# Mutational analysis of a minibinder against an SseB N-terminal domain-containing protein

The target is an SseB protein N-terminal domain-containing protein from unclassified *Picosynechococcus*.

Target sequence: MDLDQQLQVLIDQAPQDGKMPQVMAQAIAPVLKAFAQKLQSLEYYVCQSLEGDWLITTLAQQSDPQQTKTVIYGFSSLALAQQHQGSNADPSLIAVPLPVTHLLFQLFSLAAVDSLILTEAQGSLEIRRQDLQQAVQQQLLGDRPRQTPGSQWA

Starting binder sequence: MKKILLLIIQSHLRPGEGGRPSLAKIIFEFEDGSWVEAHFPFQKKEPYLIKEVIIRYFDKNGNLLKEDRYVFEEPLTSEEAFEFSLRWVEENVR

The predicted pose of the binder on its target:
Amino acid sequence: MDLDQQLQVLIDQAPQDGKMPQVMAQAIAPVLKAFAQKLQSLEYYVCQSLEGDWLITTLAQQSDPQQTKTVIYGFSSLALAQQHQGSNADPSLIAVPLPVTHLLFQLFSLAAVDSLILTEAQGSLEIRRQDLQQAVQQQLLGDRPRQTPGSQWA
Amino acid sequence: MKKILLLIIQSHLRPGEGGRPSLAKIIFEFEDGSWVEAHFPFQKKEPYLIKEVIIRYFDKNGNLLKEDRYVFEEPLTSEEAFEFSLRWVEENVR
């Protein structure tokens, strides 16, 4: 599926409440497309339990243990996902392929997760949940000029 | 004790729910490239209590130096399992 086909699935699956399909089509989908266009793969493997739970990873340096970062890893191939598991692969984990725009969309609902780390054969890219949220918020405000700070105090 | 350079915690998270993650594995990476892995059997239901911890210590080349298994009559919370694993590192890593 190309990006537009992936996004159309998300739009079609939006709650039929009279508003969410338009929000998906006009605000969320364009943002997901813009972020996905920076990536090289249309599909990424993520590690999940057999019950569909996501594997999340929290990183902390001992020099600042209160400064943590929680991520989900995605891989452009099954082989890359298997290499990440290392010498003690957990037999209860499976690598599941997801369309890139669907993976990015899921990041909105995962408040415990700060970023996706998407790995290709030659390197990795970070997509922060906060950056997606900010971009969607900007789309929902539309393109009209921003009011001056003084007007908001009146 | 060797200086811990990086702490890696792996957990399972149920999508679309406000539930807390269940602890799966902790990795303690040391500055010399050696590491310790603490493994926790998969917990299917909240409160995700832990009755067993398996801890493995590897040198920088991936050779297993030590492996211990602990079974707890009083199950541990995730915080208690982390503290237990850290104490093991403090007592057993050099």
């Amino acid at each position: 599926m190309d990006l537009d086909q992936q996004l159309q699935v998300l739009i079609d699956q939006a709650p039929q409440d009279g508003k969410m399909p338009q929000v998906m089509a006009q605000a969320i989908a364009p943002v997901l497309k813009a972020f996905a266009q920076k990536l090289q793969s249309l599909e990424y493997y993520v590690c999940q339990s057999l019950e569909g739970d996501w594997l999340i990873t929290t990183l902390a340096q001992q020099s600042d243990p209160q400064q943590t970062k929680t991520v989900i890893y995605g891989f452009s191939s099954l082989a890359l996902a298997q290499q990440h598991q290392g010498s003690n692969a957990d037999p209860s984990l499976i690598a599941v392929p997801l369309p890139v725009t669907h993976l990015l969309f899921q990041l909105f609902s995962l408040a415990a997760v700060d970023s996706l780390i998407l790995t290709e054969a030659q390197g990795s890219l970070e997509i922060r949940r906060q950056d997606l949220q900010q971009a969607v918020q900007q789309q929902l405000l539309g393109d009209r000029p921003r009011q001056t700070p003084g007007s908001q105090w009146a | 004790m060797k200086k811990i350079l990086l702490l890696i915690i792996q957990s399972h998270l149920r999508p679309g729910e406000g539930g807390r993650p269940s602890l799966a594995k902790i990795i303690f990476e040391f500055e010399d490239g050696s590491w310790v892995e603490a493994h926790f059997p998969f917990q299917k239901k909240e409160p995700y209590l832990i009755k067993e911890v398996i801890i493995r210590y590897f040198d920088k080349n991936g050779n297993l130096l030590k492996e211990d298994r602990y079974v707890f009559e009083e199950p541990l919370t995730s915080e208690e399992a982390f503290e237990f694993s850290l104490r093991w590192v403090e007592e057993n890593v050099r």

All structures and effects on binding are computed, and none has been tested experimentally.

## 1. L7F+Q10W+R14A+F58L

In the starting design, the initial reference, binder L7 forms a backbone hydrogen bond with target A60 and rests against it. Binder Q10 touches target L55, R14 forms salt bridges with target E51 and D53, and F58 makes no consistent contact. Predicted affinity falls sharply. No reliable complex is modelled, so the loss cannot be traced to any one mutation.

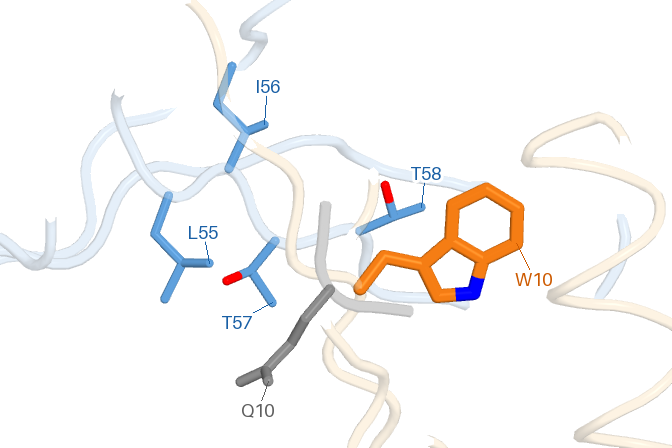
Q10W beside target L55, I56, T57 and T58, with the old side chain gray, the new one orange and target residues blue. Here and below, any dashes link polar atoms that lie close in one sampled model; the text counts only contacts that most of the models share.

## 2. R14D

This mutation reverses the charge of the binder residue that pairs with target E51 and D53. Computed binding goes down. D14 lies near target D53, and repulsion in place of two salt bridges probably outweighs a new bridge from binder K44 to target E51.

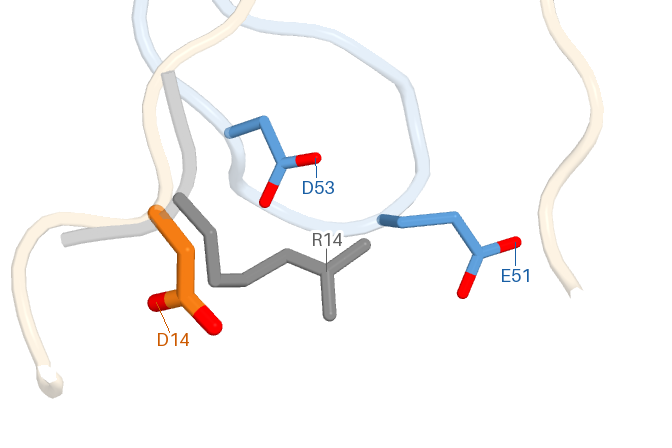
R14D with target E51 and D53.

## 3. L6F+R14Y

Aromatic rings replace binder L6, which touches target Q61, and R14, the partner of target E51 and D53. Predicted affinity is much lower, and the binder cannot be placed with confidence. Losing the positive charge at position 14 plausibly contributes, although L6F may share responsibility.

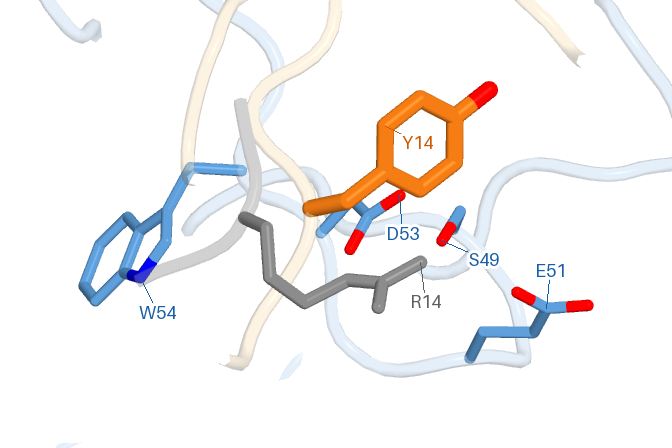
R14Y, superimposed on the reference pose, with target S49, E51, D53 and W54.

## 4. H12W+F42K

Binder H12 contacts target D53 and L93, while F42, in a binder loop, only grazes target E51 and D53. Predicted affinity rises, and this variant becomes the reference.

W12 spreads across target Q48, S49, D53, L55 and L93. K42 forms a salt bridge with target D53, although binder R14 loses its bridge to E51 and its packing against D53. Both the broader ring and the added charge near an acidic patch could help, but this variant does not separate them.

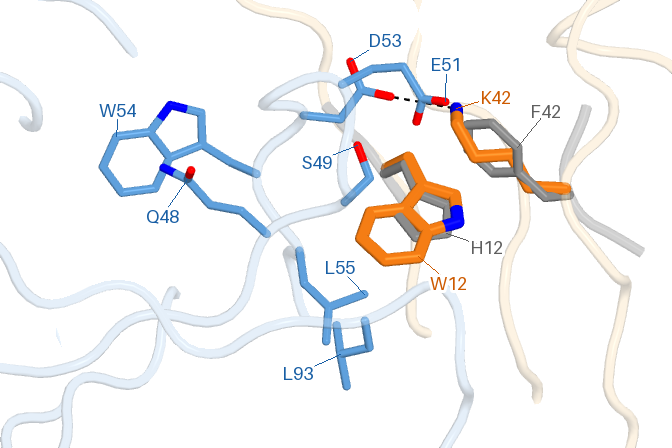
H12W+F42K with target Q48, S49, E51, D53, W54, L55 and L93.

## 5. W12V

A small branched side chain replaces the tryptophan covering target Q48, S49, D53, L55 and L93. The mutation is predicted to be damaging. Of these residues V12 reaches only D53, against which binder R14 also packs again. The area covered by the indole therefore seems to matter more than hydrophobicity alone.

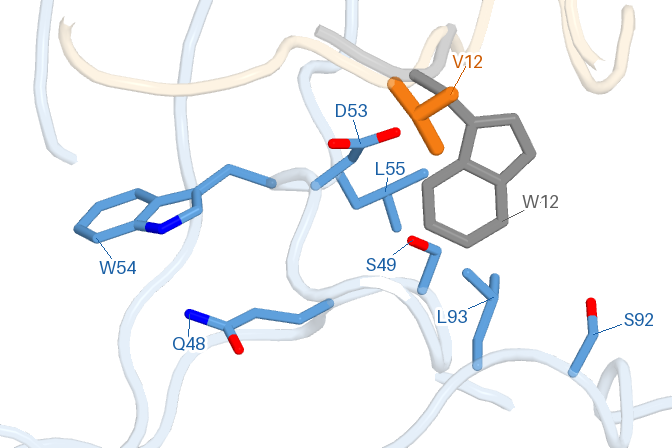
W12V with target Q48, S49, D53, W54, L55, S92 and L93.

## 6. Q10F+W12E

In the reference, binder Q10 lies against target L55 and T57, and W12 occupies the neighbouring patch around target D53. Predicted affinity decreases steeply. F10 keeps only the L55 contact, and E12 brings a negative charge close to D53. Binder L13 also loses target I56, while P21 gains target A112. Trading the indole for a repelling carboxylate is a likely cause, though Q10F may add to it.

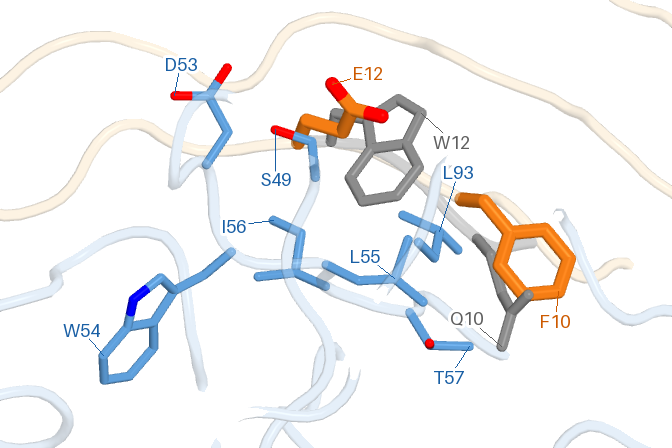
Q10F+W12E with target S49, D53, W54, L55, I56, T57 and L93.

## 7. L7R+L13M

Binder L7 and L13 make backbone hydrogen bonds to target A60 and W54, respectively. L7 also leans on A60, and L13 on target I56 and L110. The pair is predicted to be tolerated, without clear gain, and the reference stays.

Both backbone bonds survive, and M13 retains the leucine's contacts. R7 no longer packs against A60, while binder Q10 gains a hydrogen bond to target T57. Strand pairing uses main-chain atoms, which may explain the tolerance.

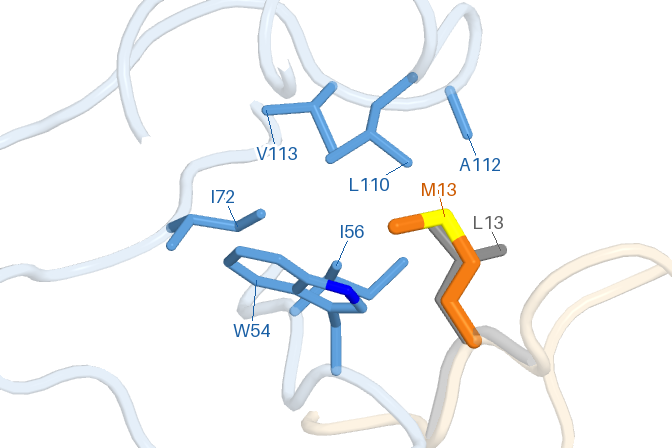
L13M with target W54, I56, I72, L110, A112 and V113.

## 8. S11R

Binder S11 sits against target I56, and their backbones share a hydrogen bond. Predicted affinity increases, making this variant the reference. R11 keeps the same contacts, while binder R14 and K42 now pack against target D53. A longer side chain may help seat the strand, but the local contacts offer no clear explanation.

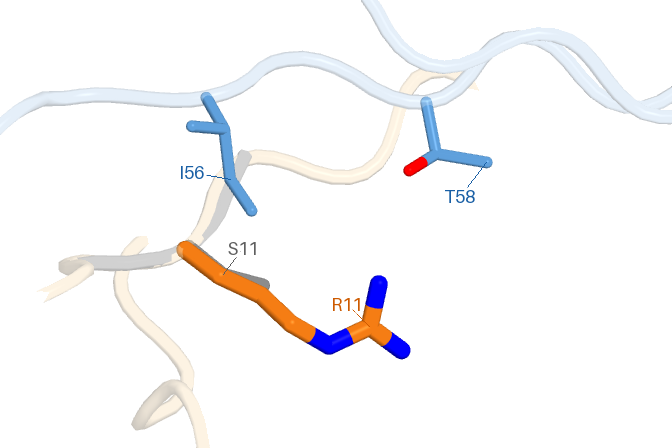
S11R with target I56 and T58.

## 9. I9V+P15Q

Binder I9 pairs with the backbone of target T58, and P15, just past the end of the binder strand, rests on target W54. Computed binding goes down markedly. The binder docks differently, with V9 against target F105 and F108 and Q15 lacking a consistent partner. Why these mutations displace it is unclear.

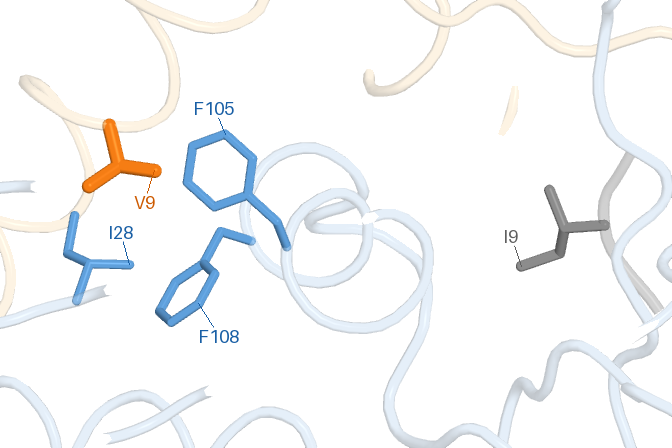
I9V with target I28, F105 and F108, the reference binder superimposed on the new pose.

## 10. Q10D+W12V+P15L+K42Y

Binder Q10 touches target L55 and T57, W12 covers the patch around target D53, and P15 meets target W54. Binder K42 contacts target S49 and forms salt bridges with E51 and D53. Predicted affinity is lower than for the reference.

D10 keeps L55 and hydrogen-bonds to T57, and L15 reaches target W54, Q106 and L110. However, V12 only brushes the surface, and Y42 offers a hydrogen bond to D53 in place of the salt bridges. These losses probably dominate, consistent with variant 5.

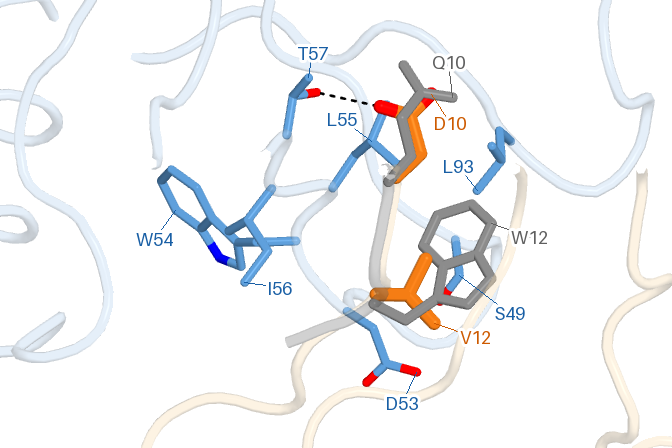
Q10D+W12V with target S49, D53, W54, L55, I56, T57 and L93.

## 11. R11Q

Glutamine removes the charge from binder R11, which touches target I56 and bonds to its backbone. Predicted affinity is essentially unchanged, and the reference keeps R11. Q11 preserves both interactions, suggesting that arginine's advantage over serine owes more to length than to charge.

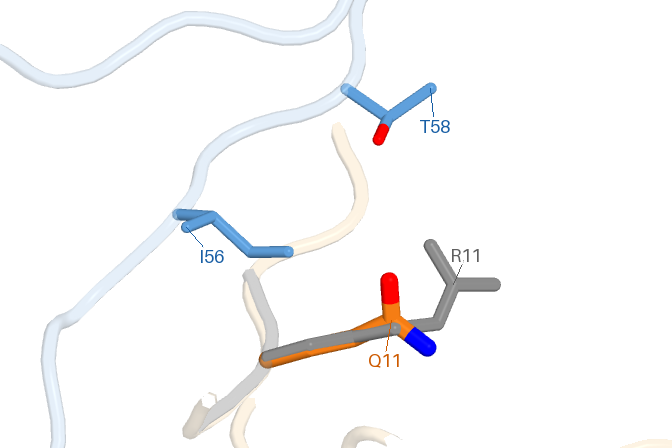
R11Q with target I56 and T58.

## 12. K42E

Binder K42, which lies against target S49 and pairs with E51 and D53, becomes acidic. Predicted affinity falls. E42 faces both target carboxylates, and a new salt bridge from binder K44 to E51 apparently cannot compensate. As with R14D, the result suggests that this patch favors positive partners.

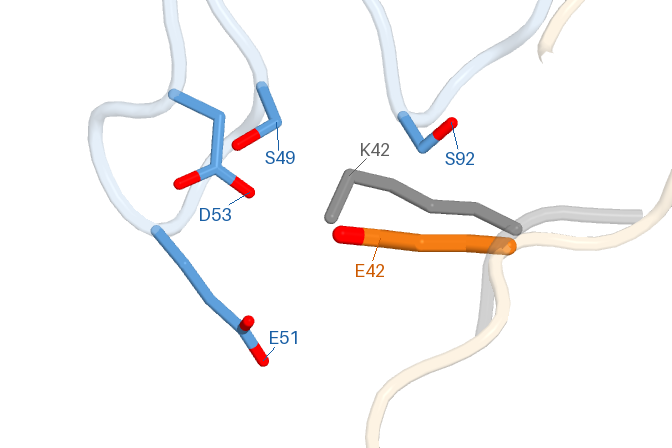
K42E with target S49, E51, D53 and S92.

## 13. L6R+Q10D+P15L+P21E

Binder L6 contacts target Q61, and Q10 contacts target L55 and T57. Binder P15 and P21 rest on target W54 and I56, respectively. The combination is predicted to be advantageous and becomes the reference.

R6 stays against Q61, D10 keeps L55 and hydrogen-bonds to T57, and L15 spans target W54 and L110. E21 makes only marginal contact, and binder K42 loses its packing against target D53. The hydrogen bond and wider hydrophobic contact are plausible gains, though no mutation is isolated. Q10D and P15L also appear in variant 10, where the accompanying mutations may mask a benefit.

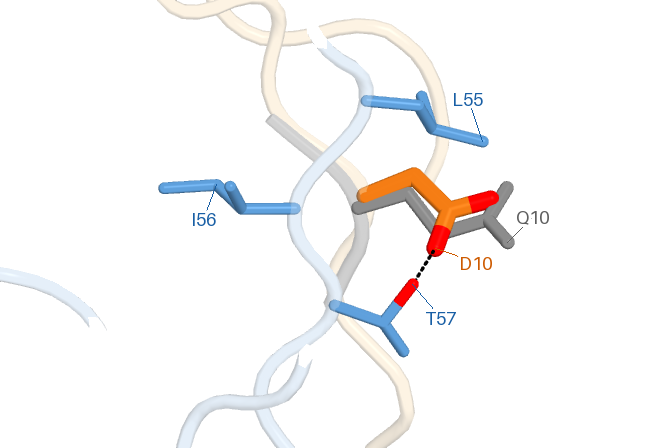
Q10D with target L55, I56 and T57.

## 14. R6E

The charge is reversed at binder R6, which lies against target Q61. Predicted affinity decreases greatly, and no dependable binding arrangement emerges. Leucine and arginine are both accommodated here, so negative charge may be the difficulty, although contact with neutral Q61 does not explain it.

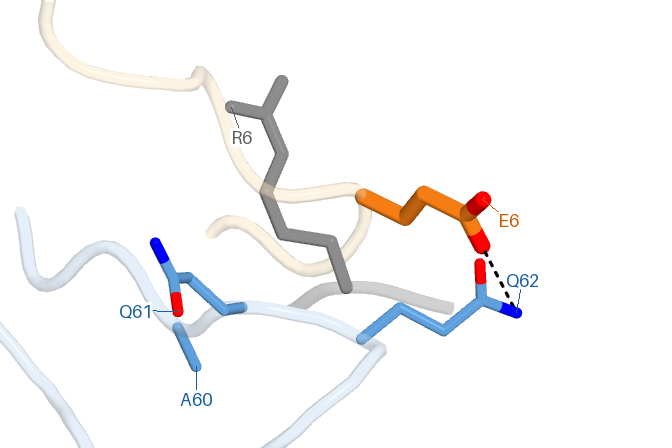
R6E with target A60, Q61 and Q62.

## 15. L13R+L15S

Binder L13 bonds to the backbone of target W54 and touches I56 and L110, while binder L15 covers W54 and L110. Computed binding holds roughly level, and the reference is retained. R13 keeps the backbone bond and I56, S15 has no persistent contact, and binder K42 gains a hydrogen bond involving the backbone with target D90. The lost leucine contacts appear dispensable or compensated.

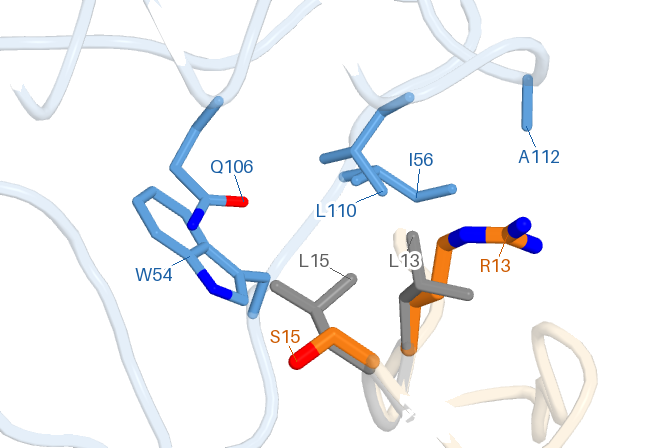
L13R+L15S with target W54, I56, Q106, L110 and A112.

## Final design and interface preferences

The best design is variant 13, which carries L6R+Q10D+S11R+H12W+P15L+P21E+F42K relative to the start. Its predicted affinity is much higher than the starting design's, and its interface is modelled with confidence.

Final binder sequence: MKKILRLIIDRWLRLGEGGRESLAKIIFEFEDGSWVEAHFPKQKKEPYLIKEVIIRYFDKNGNLLKEDRYVFEEPLTSEEAFEFSLRWVEENVR

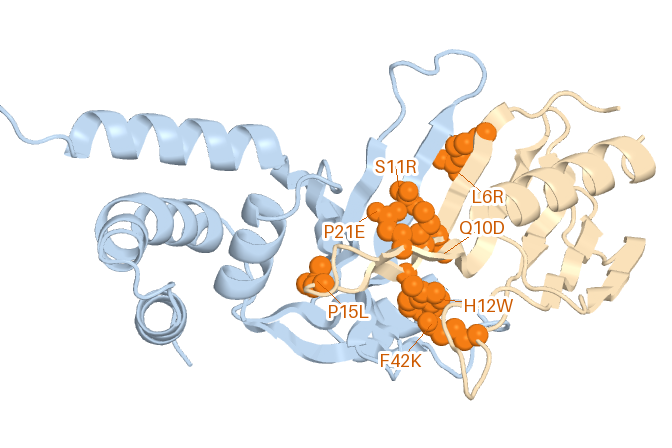
The final complex, with the target pale blue, the binder pale orange and side chains that differ from the start as orange spheres.

The predictions favor a binder strand whose positions 5, 7, 9, 11 and 13 pair with the backbone of target Q62, A60, T58, I56 and W54. On that strand, they favor a large aromatic residue at binder position 12 and a long polar one at 11. Positive side chains are preferred at binder positions 14 and 42, beside target E51 and D53. Aspartate at binder position 10 suits target T57, though its separate benefit is unproven, and positions 7, 13 and 15 accept some substitution.

The predictions argue against acidic residues at binder positions 6, 14 and 42, a small or acidic replacement for W12, and the combination I9V+P15Q.